# Side-chain changes in a minibinder against HpaR

An arginine projecting from a helix was the most distinctive residue of the site modelled on HpaR, the homoprotocatechuate degradation operon regulator from Hyphomicrobiales. The same site included a threonine-bearing loop, a methionine and several glutamates.

Target sequence: MLPRDTRRSLPIALLRAREAVMSRFRPMLAEHGVTEQQWRTLRVLYEAGAIEAAELAQRACVLPPSLTRIIMALEERGLLTRTRHEKDGRRVLLDITDRGRTLIAAVTPESVAIYREMEAKFGKEEIERLLDQLESLVDAL

Starting minibinder, 68 residues: MTPFGKYAFEAENLAEYLEANPYMYTREKGEEVRELLAQAEAAIETEEQRRYFGLLKGFPEEVLRALQ

The two are predicted to dock like this:
């Protein structure tokens, strides 16, 4: 028998928590002309360097068909580029550009400010505890 | 950002929002997505934009179809 109180449903609680957090970031990302999925993709490339599309999709948590669309959008703006693998020219690597790095640098202070606001309201230690528990949950399942 | 780029971004951003939050769908939001796609199409100036628009329009339409 399913829980009768949706406030205590784990999947619903996670859905609501995710949106509560993202609603603070989405308007700021929009001012920089990037969607949430585009931003995640750029962040992964910035951290990982040049990687193949399959790895990028997995690490950015986007479906492979969505990644194809995201790559085209970011290429249109000159934020990422394709290069060929040194040992196998048929394999294509995706990499962030200098313009993409400039965008990340512009967004970072605003992102930090939003994070500091959340820490002030919810508690910095509480955020860290939540992150630990979410990671433990993912590992257990 | 070009006028095409702006409308394409706005259509894609709203579609991503609705995909993540299907319970927030309204007829008005669906019409807004379609209007943004029409505005993007009207603003196409290059072959690269046309190719991207061809891929772009399928995603918001798929999201809207799933929510009806």
């Amino acid at each position: 028998m399913l829980p009768r109180d949706t406030r205590r449903s784990l999947p619903i609680a996670l859905l609501r928590a995710r949106e509560a957090v993202m609603s603070r970031f989405r308007p700021m990302l929009a001012e920089h002309g990037v969607t949430e999925q585009q931003w995640r993709t750029l962040r992964v490339l910035y951290e990982a360097g040049a990687i193949e599309a399959a790895e990028l999709a997995q690490r950015a948590c986007v479906l492979p068909p969505s990644l194809t669309r995201i790559i085209m959008a970011l290429e249109e703006r000159g934020l990422l580029t394709r290069t060929r693998h040194e040992k196998d020219g048929r394999r294509v690597l995706l990499d962030i550009t200098d313009r993409g790095r400039t965008l990340i640098a512009a967004v970072t202070p605003e992102s930090v400010a939003i994070y500091r606001e959340m820490e002030a309201k919810f508690g910095k230690e509480e955020i860290e505890r939540l992150l630990d528990q979410l990671e433990s949950l993912v590992d257990a399942l | 950002m070009t006028p095409f780029g702006k409308y394409a971004f706005e259509a894609e951003n709203l579609a991503e929002y609705l995909e993540a939050n299907p319970y927030m769908y309204t007829r008005e939001k669906g019409e807004e997505v379609r209007e943004l796609l029409a505005q993007a199409e009207a603003a196409i100036e290059t072959e690269e934009q046309r190719r991207y628009f061809g891929l772009l329009k399928g995603f918001p339409e798929e999201v809207l179809r799933a929510l009806q």

All structures and outcomes were computed, so they reflect predictions and not measured binding.

In the starting model, the binder's first helix lay against target loop G33 to T35 and nearby Q37 and Q38, while its third helix met target R69, M72 and A73. Each mutant was made from, and compared with, the best design so far. All changes were in the binder.

## P60A

P60A made the modelled interaction much stronger and was carried forward. Neither residue made steady contact with the target, but proline disrupts helical hydrogen bonding, so alanine probably regularized the third helix. Binder E48 gained packing and a backbone hydrogen bond with target E76, while binder E12 traded its hydrogen bond to target Q38 for contact with T35.

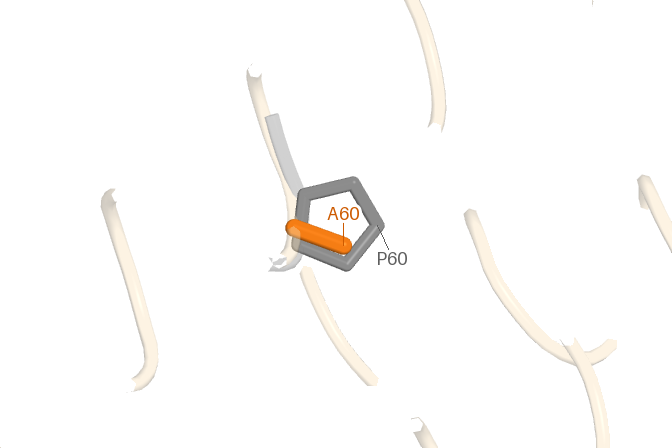
P60A, with the old side chain gray and the new one orange; target residues, blue in other close-ups, are too distant to appear. Each close-up shows one of several predicted models, with close polar atoms joined by dashes; the description keeps to bonds found in a majority of the models.

## Q49R/Y52L/F59Y

Q49R/Y52L/F59Y had a large negative predicted effect. Binder Q49 had hydrogen-bonded to target E76, Y52 had covered target M72 and A73, and F59 had rested against target R69. The mutant could not be placed reliably, and no single change could be blamed.

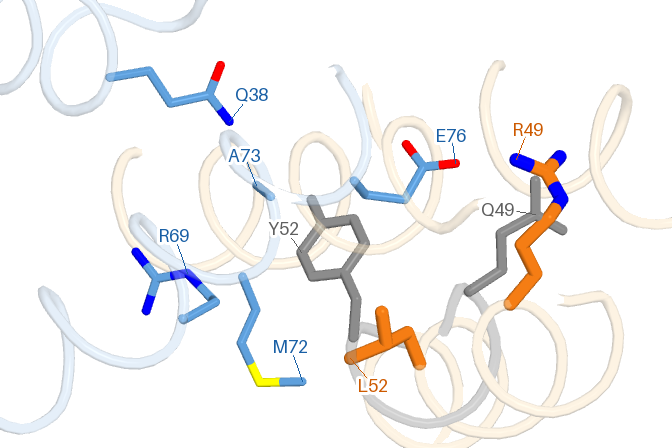
Y52L and Q49R laid onto the earlier pose, with target Q38, R69, M72, A73 and E76.

## N13S/E16Q/Y52F

With N13S/E16Q/Y52F, the modelled interaction became much weaker. Binder S13 scarcely reached target T35, and Q16 hydrogen-bonded to target T35 and Q37 but lacked the salt bridge that glutamate had made with R69. Either loss may have mattered, although the combination did not separate them.

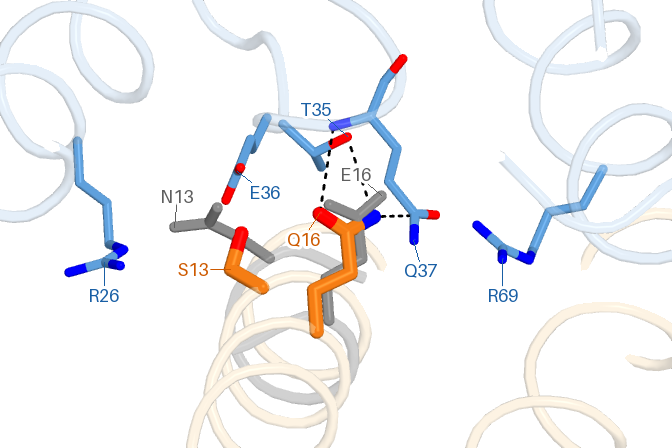
E16Q and N13S beside target R26, T35, E36, Q37 and R69.

## Y52F

Y52F alone left the modelled interaction about the same and was not kept. The ring still covered target M72 and A73 and also met R69, while elsewhere hydrogen bonds were gained to target Q37 and Q38 and lost to E76. The hydroxyl seemed dispensable, pointing to N13S or E16Q as the likelier problem in the preceding mutant.

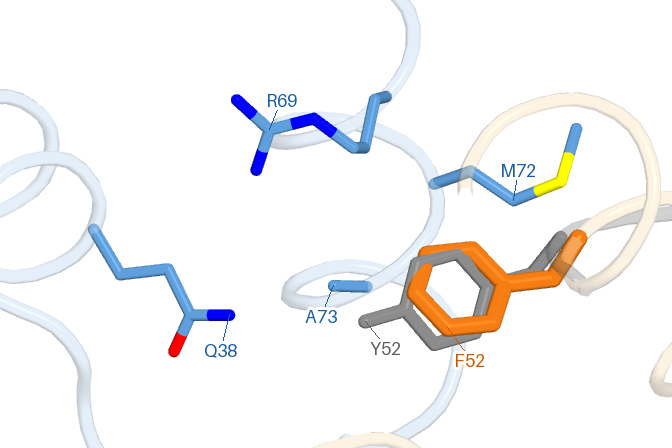
Y52F with target Q38, R69, M72 and A73.

## E31Q/Y52T/G58A

The predicted effect of E31Q/Y52T/G58A was positive, and this mutant became the best design so far. T52 preserved contact with target M72 and A73, and binder E12 regained its hydrogen bond to target Q38. Positions 31 and 58 made no steady target contact. Alanine may have stabilized the helix relative to glycine, but no change was isolated.

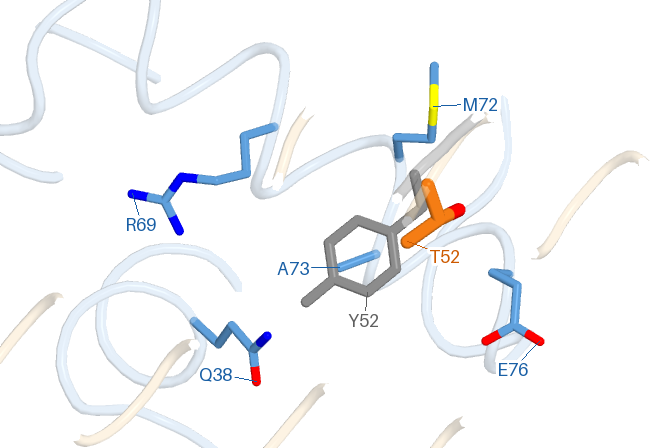
Y52T with target Q38, R69, M72, A73 and E76.

## E12Q

E12Q greatly weakened the modelled interaction. Glutamate had formed a salt bridge with target R69 and a hydrogen bond with Q38. Glutamine lost both, though it still touched T35 and hydrogen-bonded to R69. Since the two side chains are similar in size, the charge was probably what mattered.

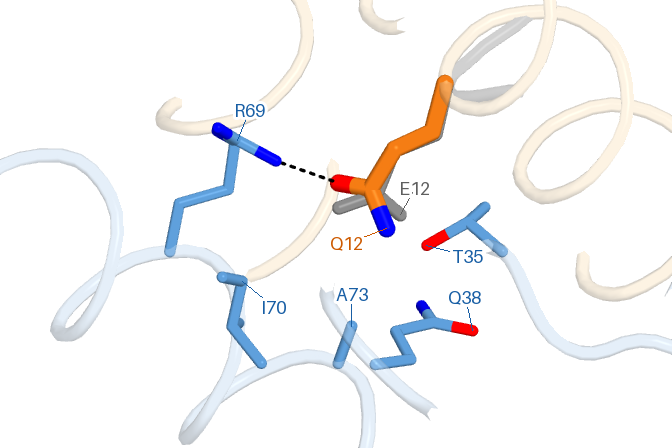
E12Q among target T35, Q38, R69, I70 and A73.

## E16T

For E16T, the predicted effect was strongly negative. E16 had hydrogen-bonded to target T35 and the Q37 backbone while pairing with R69. Threonine, shorter and neutral, only grazed these residues, and binder E12 lost its bond to target Q38. The position appeared to need both reach and charge.

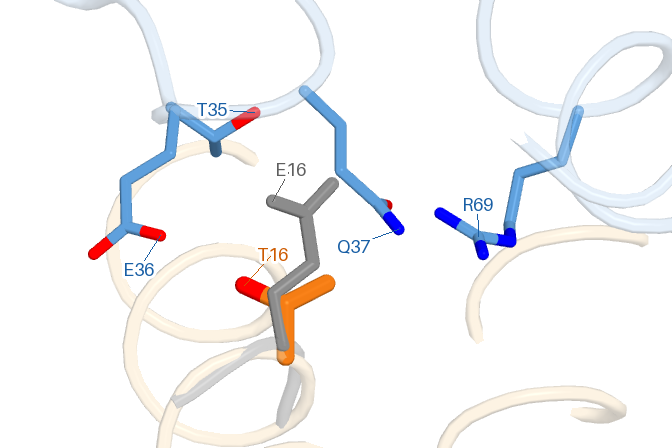
E16T facing target T35, E36, Q37 and R69.

## F9K

The modelled interaction was far weaker with F9K. The ring had lain across target A30, G33, V34 and T35, and no dependable binding arrangement emerged without it. A flexible, charged lysine was presumably a poor replacement for a broad nonpolar face against these small residues.

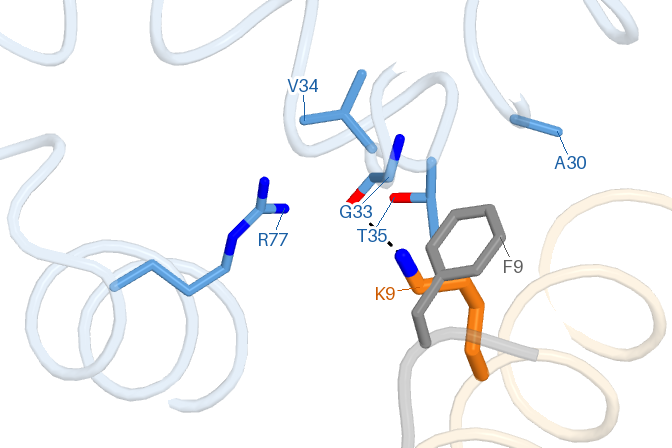
F9K with target A30, G33, V34, T35 and R77.

## R51Q

R51Q had an essentially neutral predicted effect and was not adopted. Both side chains only brushed target M72, consistent with a peripheral position where positive charge contributed little.

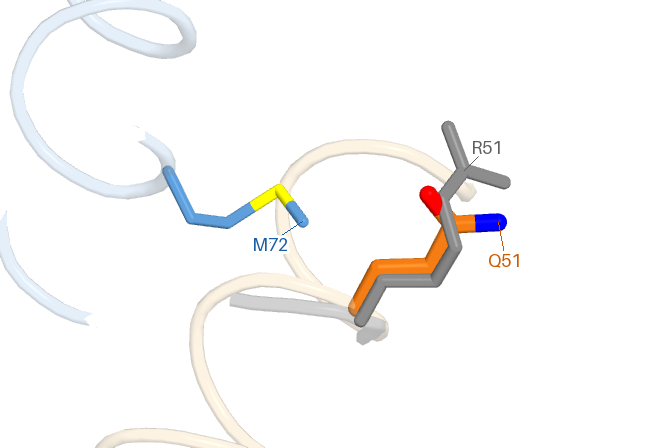
R51Q near target M72.

## N21L

N21L produced a much weaker modelled interaction. This binder loop residue had touched target E19, and the mutant had no reliable placement. Leucine may have suited the charged neighbor or the loop geometry poorly, but the modest original contact did not explain so large a loss.

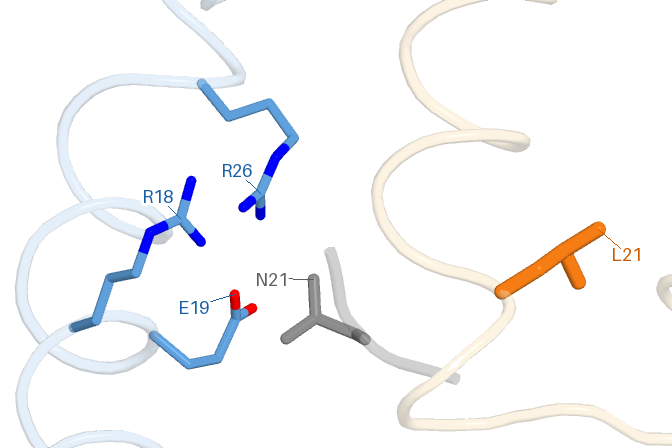
N21L laid onto the earlier pose, with target R18, E19 and R26.

## E16K

A large negative predicted effect followed E16K. Where glutamate had linked target T35, Q37 and R69, lysine yielded no trustworthy complex. Repulsion from R69 was a likely cause, in keeping with the poor results for mutants carrying neutral residues here.

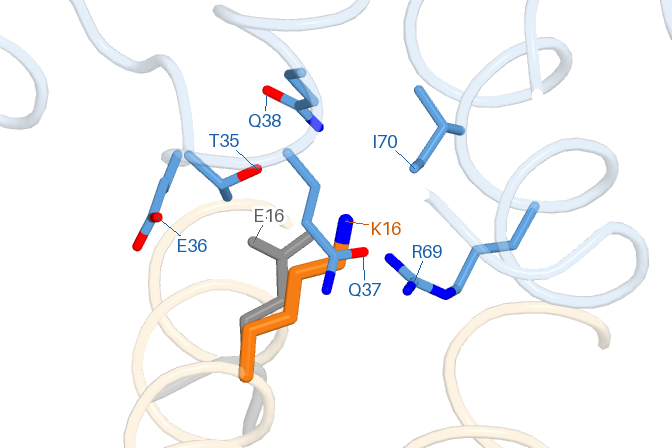
E16K laid onto the earlier pose, with target T35, E36, Q37, Q38, R69 and I70.

## N13T

N13T weakened the modelled interaction. Asparagine had sat against target T35, whereas threonine, like serine earlier, hardly touched it. These short hydroxyl side chains apparently could not reproduce the amide's fit to the loop.

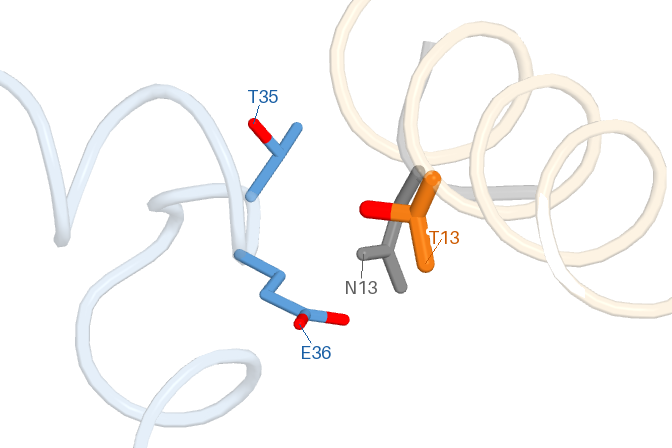
N13T beside target T35 and E36.

## E12Y

E12Y was strongly negative in its predicted effect, leaving the binder's placement uncertain. Tyrosine could not supply the salt bridge to target R69, and its ring may have crowded T35 and Q38. As with E12Q, the result suggested a need for the carboxylate.

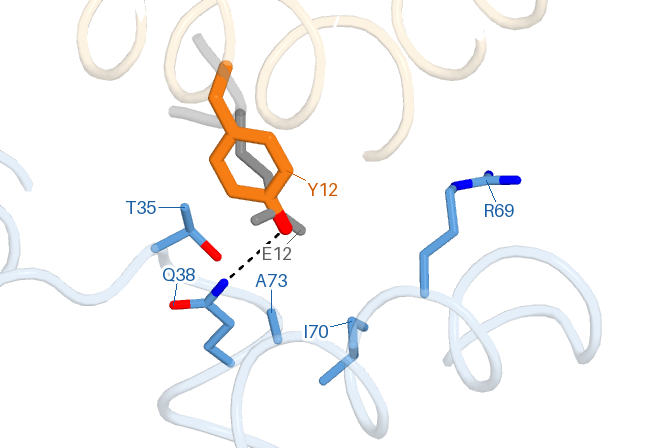
E12Y among target T35, Q38, R69, I70 and A73.

## G5Q

G5Q strengthened the modelled interaction and was carried forward. Glycine had made no steady contact, while glutamine hydrogen-bonded to target E76 and lay against E76 and R77. Binder M1 also gained contact with target R77. The benefit plausibly came from extending the interface toward the binder's N terminus.

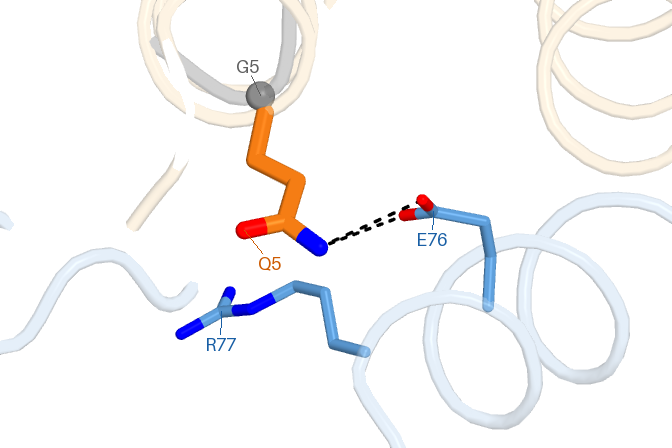
G5Q with target E76 and R77.

## L55D

With L55D, the modelled interaction weakened sharply. Leucine had contacted target T68, R69 and M72. Aspartate lost T68, and binder E12 stopped packing against target R69. Placing a charge beside methionine, partly shielded from water, was probably costly.

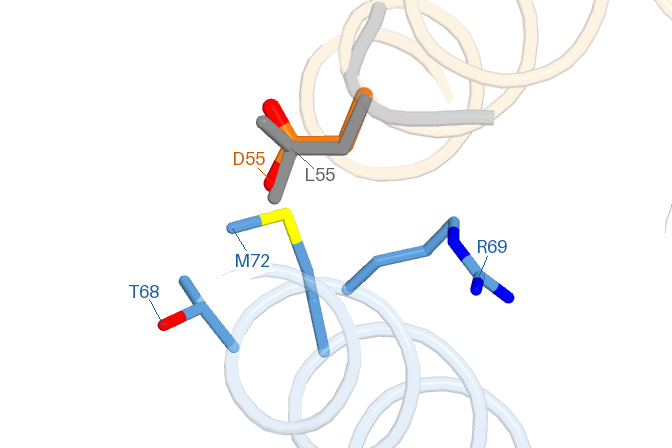
L55D facing target T68, R69 and M72.

## L55A

L55A made little difference to the modelled interaction, so leucine stayed. Alanine also lost target T68 while retaining R69 and M72. Elsewhere, binder T52 lost contact with target M72, and binder E19 gained a hydrogen bond to target Q37. This tolerance suggested that aspartate's problem was its chemistry more than its size.

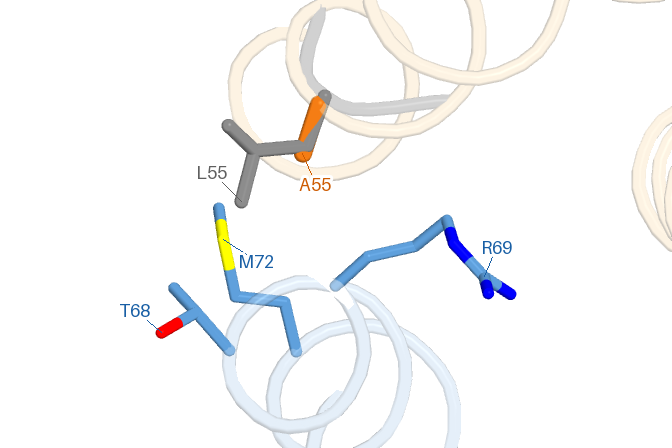
L55A facing target T68, R69 and M72.

## F59D

The predicted effect of F59D was large and negative. Aspartate kept contact with target R69 and even added a salt bridge, so the contacts alone did not explain the outcome. The ring may have offered better packing to an arginine already paired with binder E12 and E16.

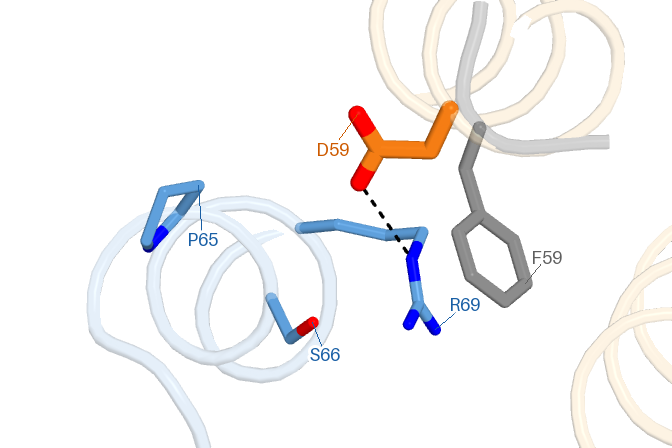
F59D with target P65, S66 and R69.

## E48L

E48L left the modelled interaction essentially unchanged and was not retained. Leucine maintained contact with target E76 and removed a negative charge near target E75. That repulsion was perhaps too mild for its removal to help.

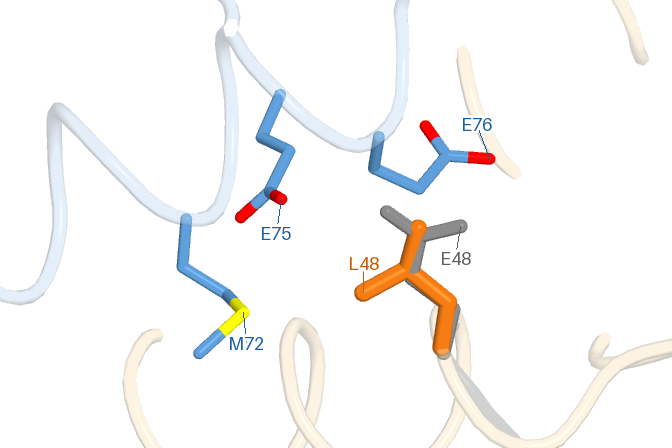
E48L near target M72, E75 and E76.

## N13K/Q49L/L55Q

N13K/Q49L/L55Q made the modelled interaction far weaker. The binder shifted, and the changed positions lost their steady contacts: 13 with target T35, 49 with E76, and 55 with T68, R69 and M72. Binder M1 and F4 also came away from target R77 and E76. The contribution of each change remained unresolved.

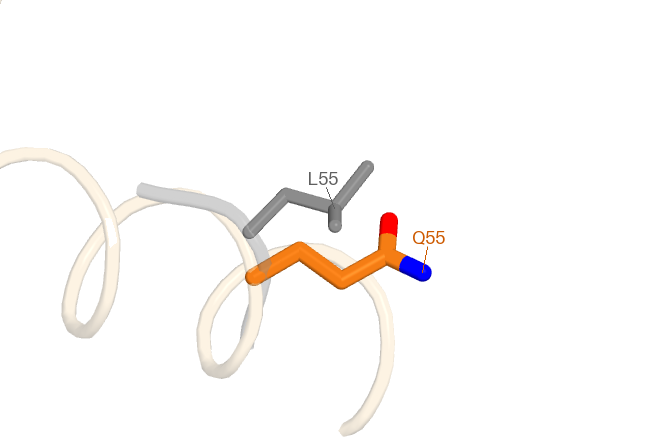
L55Q with the old binder laid onto the new pose and no target residue near enough to draw.

## P60A/E31Q/Y52T/G58A/G5Q

The best design overall was the mutant obtained with G5Q, which also carried P60A and E31Q/Y52T/G58A. Its interface was confidently predicted, and its modelled interaction was much stronger than that of the starting design.

Final sequence: MTPFQKYAFEAENLAEYLEANPYMYTREKGQEVRELLAQAEAAIETEEQRRTFGLLKAFAEEVLRALQ

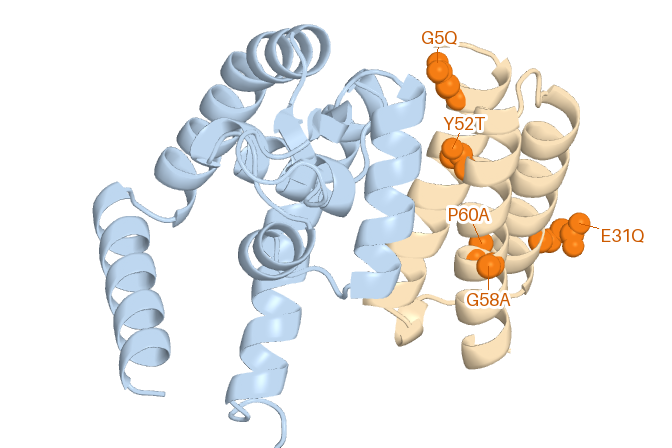
The final complex, with the target pale blue, the binder pale orange and side chains that differ from the start as orange spheres.

The predictions favored glutamates at binder positions 12 and 16, pairing with target R69 while hydrogen-bonding to T35, Q37 and Q38. They also favored phenylalanine at 9 over the target loop and at 59 against target R69, asparagine at 13 and 21, and glutamine at 5 reaching target E76 and R77. Position 55 accepted either leucine or alanine as a nonpolar contact, and positions 48, 51 and 52 allowed some variation.

The models argued against neutralizing or reversing the charge of the central glutamates, introducing lysine at 9 or aspartate at 55 or 59, and leaving proline at position 60 in the third helix.